Scientist: The target is the nitrogen-fixing NifU domain protein from Thermotogota: MTYSEKFKQLFMYPAHANQIDYTHTAEVVYPEHGDRVRIFVKLENFLIKDISFKAIGCPRVIAASEALCRLVNGKNINIALEINEEHIRQEMDFHDKEFKCIMAPVEALKKALSKLENE

The starting nanobody, numbered sequentially along its chain, is: EVQLVESGGGLVKPGGSLRLSCAASGFTISSYKMAWFRQAPGKEREFVSAILGAGVLAYVDSVKGRFTISRDNAKNSLYLQMNSLRAEDTAVYYCAAASYSYYGSRYKMYWGQGTLVTVSS

Co-folded model of the target and the binder:
Amino acid sequence: MTYSEKFKQLFMYPAHANQIDYTHTAEVVYPEHGDRVRIFVKLENFLIKDISFKAIGCPRVIAASEALCRLVNGKNINIALEINEEHIRQEMDFHDKEFKCIMAPVEALKKALSKLENE
Amino acid sequence: EVQLVESGGGLVKPGGSLRLSCAASGFTISSYKMAWFRQAPGKEREFVSAILGAGVLAYVDSVKGRFTISRDNAKNSLYLQMNSLRAEDTAVYYCAAASYSYYGSRYKMYWGQGTLVTVSS
Repeated sequence: MTYSEKFKQLFMYPAHANQIDYTHTAEVVYPEHGDRVRIFVKLENFLIKDISFKAIGCPRVIAASEALCRLVNGKNINIALEINEEHIRQEMDFHDKEFKCIMAPVEALKKALSKLENE
Repeated sequence: EVQLVESGGGLVKPGGSLRLSCAASGFTISSYKMAWFRQAPGKEREFVSAILGAGVLAYVDSVKGRFTISRDNAKNSLYLQMNSLRAEDTAVYYCAAASYSYYGSRYKMYWGQGTLVTVSS
């Protein structure tokens, strides 16, 4: 499989692959592949002030996690809650429909946003 | 000047294990994206595994569950533990480091010379 340059940039040079001071966090494990993604969000009012991830997985999961962070950083949470598979595929330039693991970071984000602050 | 020197390759039977090492000099590995690539005869170099940030590890599907990437910051070294080796893992394995290019605002890959891993009966 040949990855596009856009995909390679997201996978090899993720800007959001770290831990931040966060208010919300959640982790998702995809059973088929054992991929793990944790999303960290600093939410103030209804605004995502900062976002990051940690992950163990395939290049697709890493690229998808970075793509998600770029899509929602600085946005209102209503935009984050509406992110779907097509949004992720467009942002990462990855269209092979066989791989559903690309949605793991989206699921982790939605799970994190449904929680109270980490108290 | 950046230097990466791989070691630990060799001949091993299917199902066996090897541990590859990459000694880095001229930079601090904790500040770089670190990766392993491999190239089988007649094939293009392919991604194997990477450390892309604290707690961010990537593996190509064919090695996931069998290979483990790690680093030792005190020794400035990167490792690849390879278990349950298969014939298709036969390749020259390259250590790589990615850094930001000052002049082009581009990422630049630095490569080692490679270490040969042969998996054969």

Colleague: The structures are modeled, so every effect on binding is a prediction rather than a measurement.

Scientist: The first candidate makes the binder edits L57→I and Y107→D. L57 rests on target I56 and forms backbone hydrogen bonds with target A55 and G57, while Y107 meets target Y13. What happens?

Colleague: The pair is predicted to weaken binding, so the start remains the current lead. With no reliable model of the complex, neither edit can be singled out.

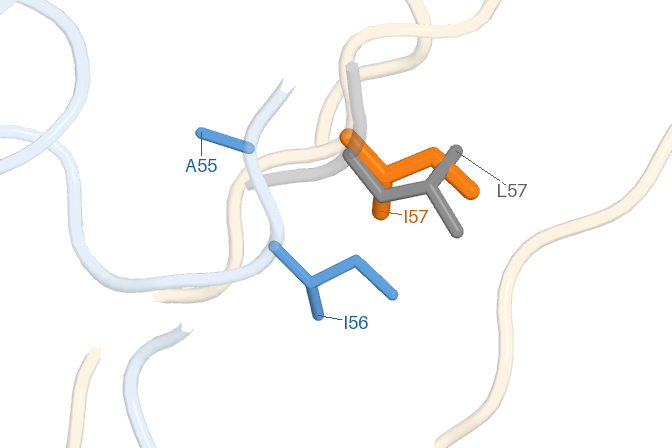
L57→I overlaid on the earlier pose near target A55 and I56, with the old side chain gray, the new one orange and target residues blue. Each close-up shows one of several predicted models, with close polar atoms joined by dashes; the description keeps to bonds found in a majority of the models.

Scientist: What about A54→T with Y59→K? A54 grazes target A17 and K54, and Y59 pairs backbones with target G57.

Colleague: These edits are predicted to impair binding and are dropped. The binder's placement becomes uncertain, leaving the cause open.

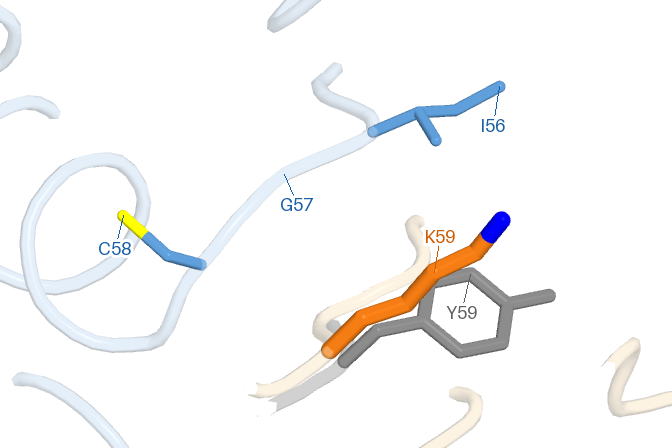
Y59→K overlaid on the earlier pose, with target I56, G57 and C58.

Scientist: V56 nestles among target A17, F53, K54 and I62, and Y107 lies against target Y13. How do V56→L and Y107→F fare?

Colleague: Binding is predicted to weaken, so the start stays. No dependable arrangement emerges. Leucine may crowd valine's niche, or the tyrosine hydroxyl may matter.

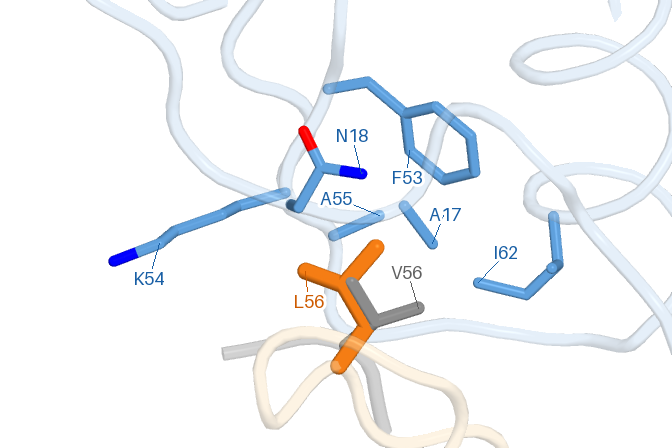
V56→L overlaid on the earlier pose, with target A17, F53, K54 and I62.

Scientist: In CDR3, A98 contacts target Y13. What does A98→L do?

Colleague: It is predicted to strengthen binding greatly, and this candidate becomes the current lead. Leucine reaches both M12 and Y13 on the target, although binder L52 loses target P14. In this sequence context, covering more nonpolar surface probably helps.

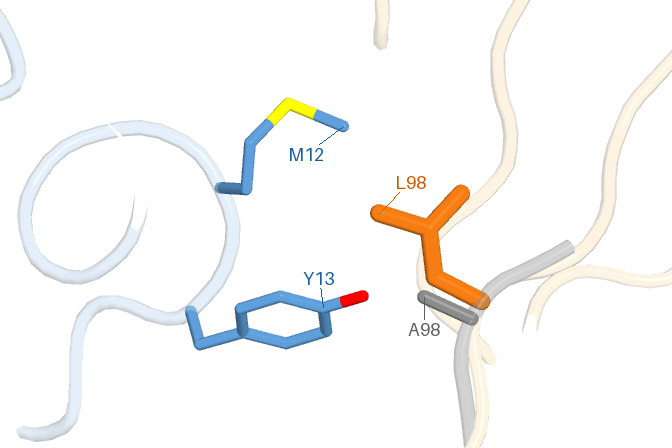
A98→L beside target M12 and Y13.

Scientist: And K33→I in CDR1, where lysine only brushes target M12, Y13 and P14?

Colleague: That is predicted to impair binding severely, so K33 stays. The complex cannot be modeled confidently, and such faint contacts do not explain so large a loss. Lysine's reach or charged tip may be needed.

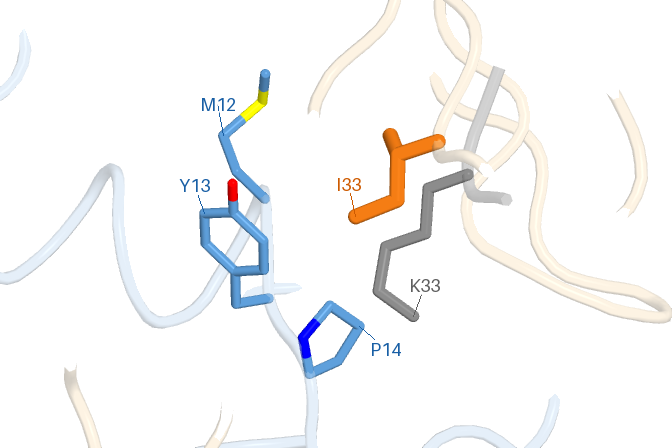
K33→I beside target M12, Y13 and P14.

Scientist: Next come L52→I in CDR2 and Y100→S in CDR3. L52 sits against target F11 and M12, and Y100 against target Y13.

Colleague: Together they are predicted to improve binding, and both enter the current lead. I52 keeps those contacts and adds target P14, while S100 only skims target Y13. Binder A54 and S99 gain backbone hydrogen bonds to target K54 and Y13, respectively, though binder V56 loses target A17. The loops may settle more snugly, but the credit cannot be divided.

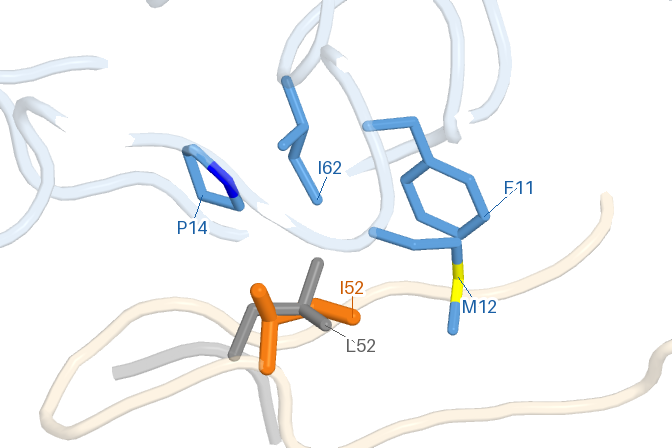
L52→I among target F11, M12, P14 and I62.

Scientist: Binder Y59 now leans on target I56 as well as bonding to the backbone of target G57. What about Y59→Q?

Colleague: It is predicted to weaken binding sharply and is not kept. There is no trustworthy placement to inspect, but glutamine may be a poor substitute for an aromatic ring against nonpolar target I56.

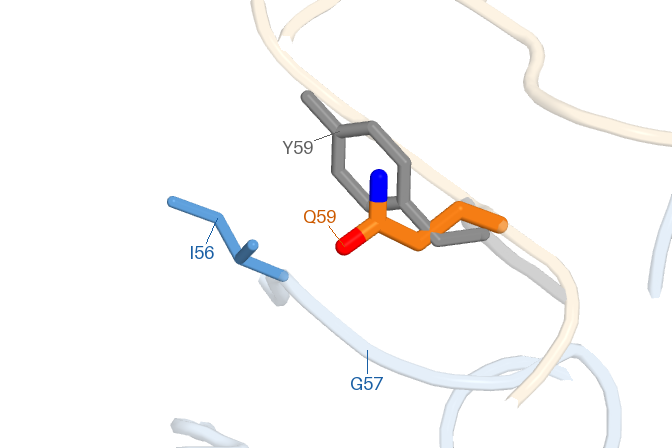
Y59→Q overlaid on the earlier pose, with target I56 and G57.

Scientist: In CDR3, S99 has its backbone hydrogen bond to target Y13, and Y102 contacts target Q9. What follows from S99→L with Y102→N?

Colleague: The combination is predicted to impair binding, so the current lead holds. Neither new residue stays in contact with the target, and binder K64 comes near target R60, another positive charge. Lost contacts and repulsion could both contribute.

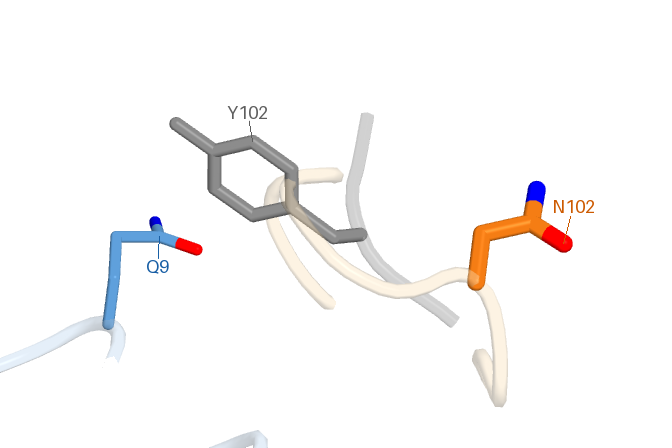
Y102→N with target Q9.

Scientist: Consider I52→V with S105→T. I52 touches target F11, M12 and P14, while S105 in CDR3 just reaches target E5 and Q9.

Colleague: Binding is predicted to weaken, and both are set aside. V52 retains only target M12, and T105 makes no lasting contact. Valine, one carbon smaller, probably covers too little of this hydrophobic patch, though its effect is not isolated.

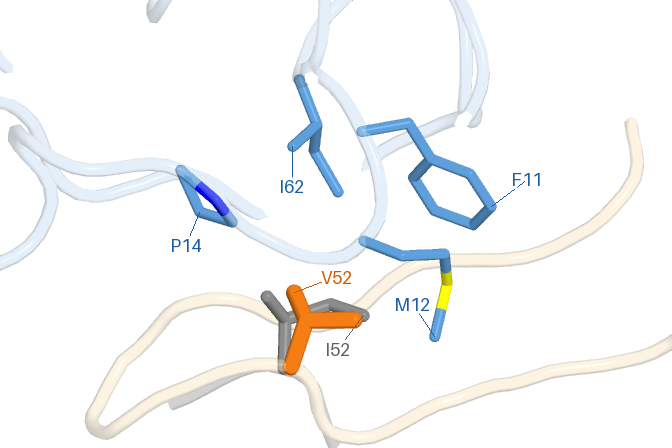
I52→V among target F11, M12, P14 and I62.

Scientist: Binder L98 now rests on target M12. What if L98→A restores the original residue?

Colleague: Predicted binding is essentially unchanged, and the current lead keeps L98. Alanine only grazes target M12 and Y13. Leucine's earlier advantage thus seems to depend on context, perhaps because the edits at binder positions 52 and 100 now supply other support.

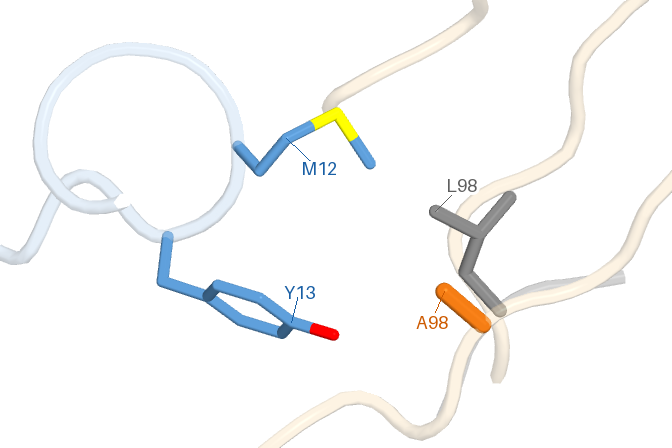
L98→A beside target M12 and Y13.

Scientist: How about S105→R, given serine's faint contact with target E5 and Q9?

Colleague: Binding is predicted to stay about the same, so the edit is not adopted. Arginine could in principle pair with acidic target E5, but it finds no stable partner, which may be why the charge adds nothing.

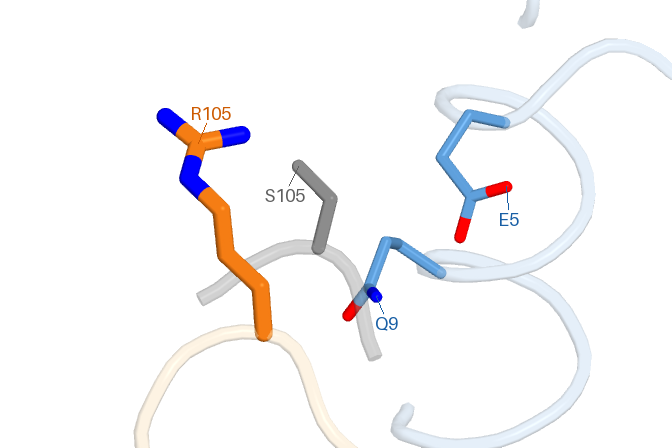
S105→R with target E5 and Q9.

Scientist: Another candidate combines G53→A and S105→G. G53 in CDR2 has no persistent target contact, and S105 still skims target E5 and Q9.

Colleague: This pair is predicted to strengthen binding, and both join the current lead. A53 lightly touches target A17, while G105 holds no contact, so the interface explains little. Exchanging glycines may alter the shapes these loops prefer.

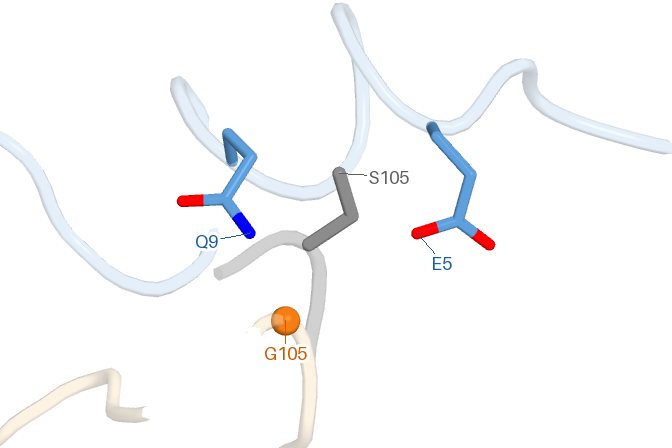
S105→G with target E5 and Q9.

Scientist: What does Y59→Q do in this background? The tyrosine still meets target I56 and pairs backbones with target G57.

Colleague: Again it is predicted to impair binding greatly, so Y59 remains. Glutamine preserves the backbone bond but loses target I56, suggesting that the side chain's packing matters in its own right.

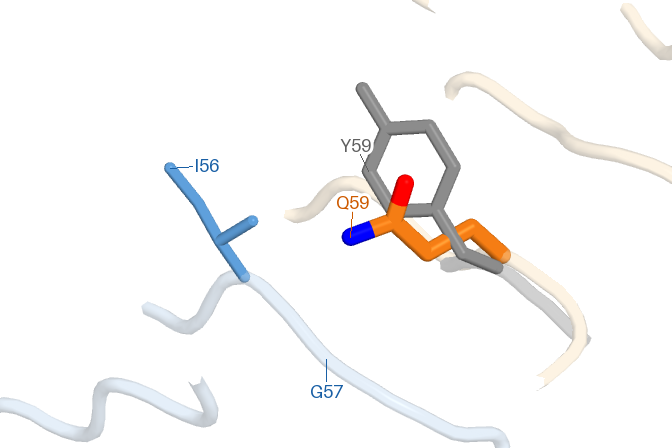
Y59→Q beside target I56 and G57.

Scientist: And L57→M with Y59→H? Both old residues contact target I56 and bond to the backbone of target G57, and L57 also bonds to that of target A55.

Colleague: They are predicted to weaken binding markedly, and neither is kept. Those contacts survive, and H59 also presses against target G57. Elsewhere, binder F47 loses target F11, binder K64 loses target G57, and binder S99 loses its hydrogen bond to target Y13. The new side chains may shift how the whole binder sits.

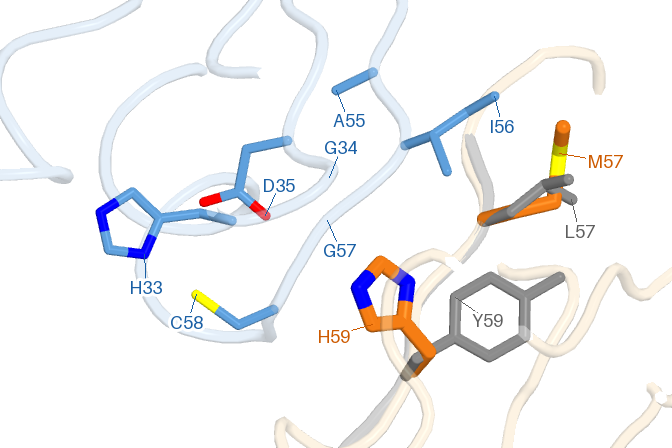
Y59→H and L57→M with target H33, D35, A55, I56 and G57.

Scientist: What about I52→L with Y107→T? I52 covers target F11, M12 and P14. Y107 lies against target Q9 and Y13 and hydrogen-bonds to that glutamine.

Colleague: The edits are predicted to impair binding, leaving the current lead in place. L52 keeps target F11 but trades M12 and P14 for I62. T107 touches and hydrogen-bonds to target Y13 but loses Q9. Either leucine's different branching or threonine's shorter reach could be responsible.

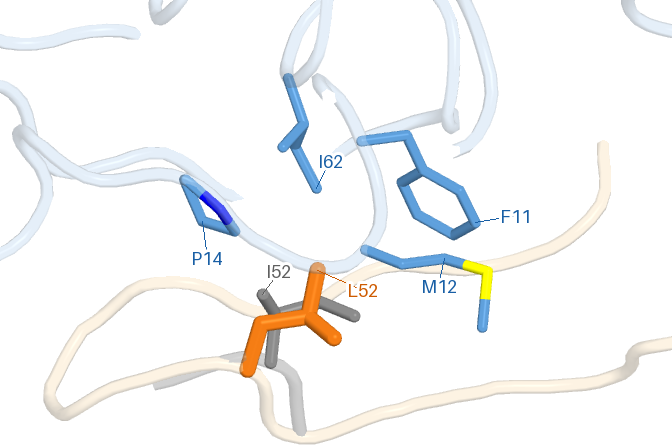
I52→L among target F11, M12, P14 and I62.

Scientist: In CDR2, A54 makes a backbone hydrogen bond to target K54, and A58 touches target F11. How do A54→F and A58→M fare?

Colleague: Binding is predicted to weaken greatly, so both are discarded. F54 keeps the bond, and M58 reaches target F11, P59 and I62, but binder F47 and I52 both lose target F11. Methionine may wedge them away, although the added bulk at position 54 could also contribute.

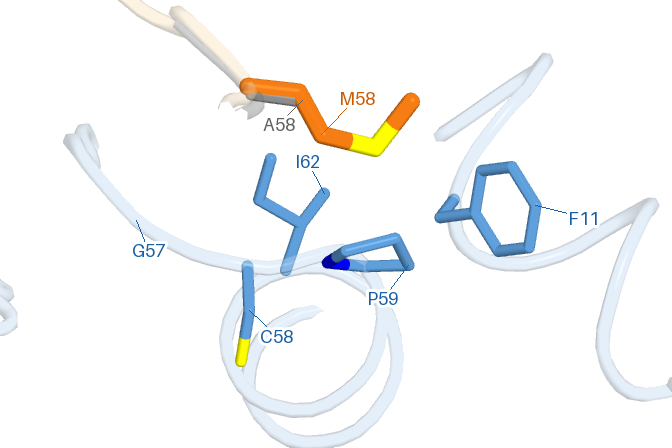
A58→M among target F11, P59 and I62.

Scientist: Which design comes out best overall?

Colleague: The current lead, carrying L52→I, G53→A, A98→L, Y100→S and S105→G, which together are predicted to improve binding greatly over the start: EVQLVESGGGLVKPGGSLRLSCAASGFTISSYKMAWFRQAPGKEREFVSAIIAAGVLAYVDSVKGRFTISRDNAKNSLYLQMNSLRAEDTAVYYCAALSSSYYGGRYKMYWGQGTLVTVSS

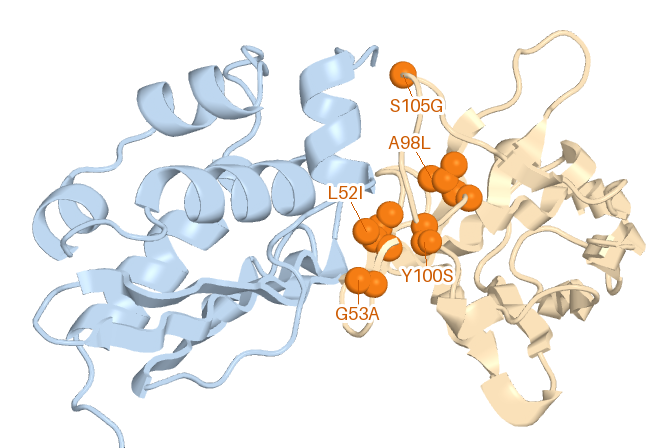
The whole final complex, with the target pale blue, the binder pale orange and side chains that differ from the start as orange spheres.

Scientist: So what does this target want from a binder?

Colleague: The predictions favor a CDR2 whose backbone, at binder G55, L57 and Y59, pairs with the target strand at A55 and G57. Closely fitting side chains surround it: binder L57 and aromatic Y59 on target I56, binder V56 against target F53, K54 and I62, and binder I52 across target F11, M12 and P14. A small A58 appears to leave room for binder F47 and I52 on target F11. In the framework, acidic D61 and basic K64 form modeled salt bridges with target R60 and D35, respectively, though no candidate varies them.

They also favor lysine at binder position 33, which in the final model hydrogen-bonds to the backbone of target M12. In CDR3, S99 bonds to target Y13, while Y102 and Y107 offer rings and hydrogen bonding around target Q9 and Y13. Leucine at binder position 98 helps in one background and is dispensable in another, and position 105 needs no lasting contact.

They argue most directly against glutamine at binder position 59 and isoleucine at 33. Paired edits also caution against shrinking 52, enlarging 54 and 58, or replacing the tyrosines at 102 and 107.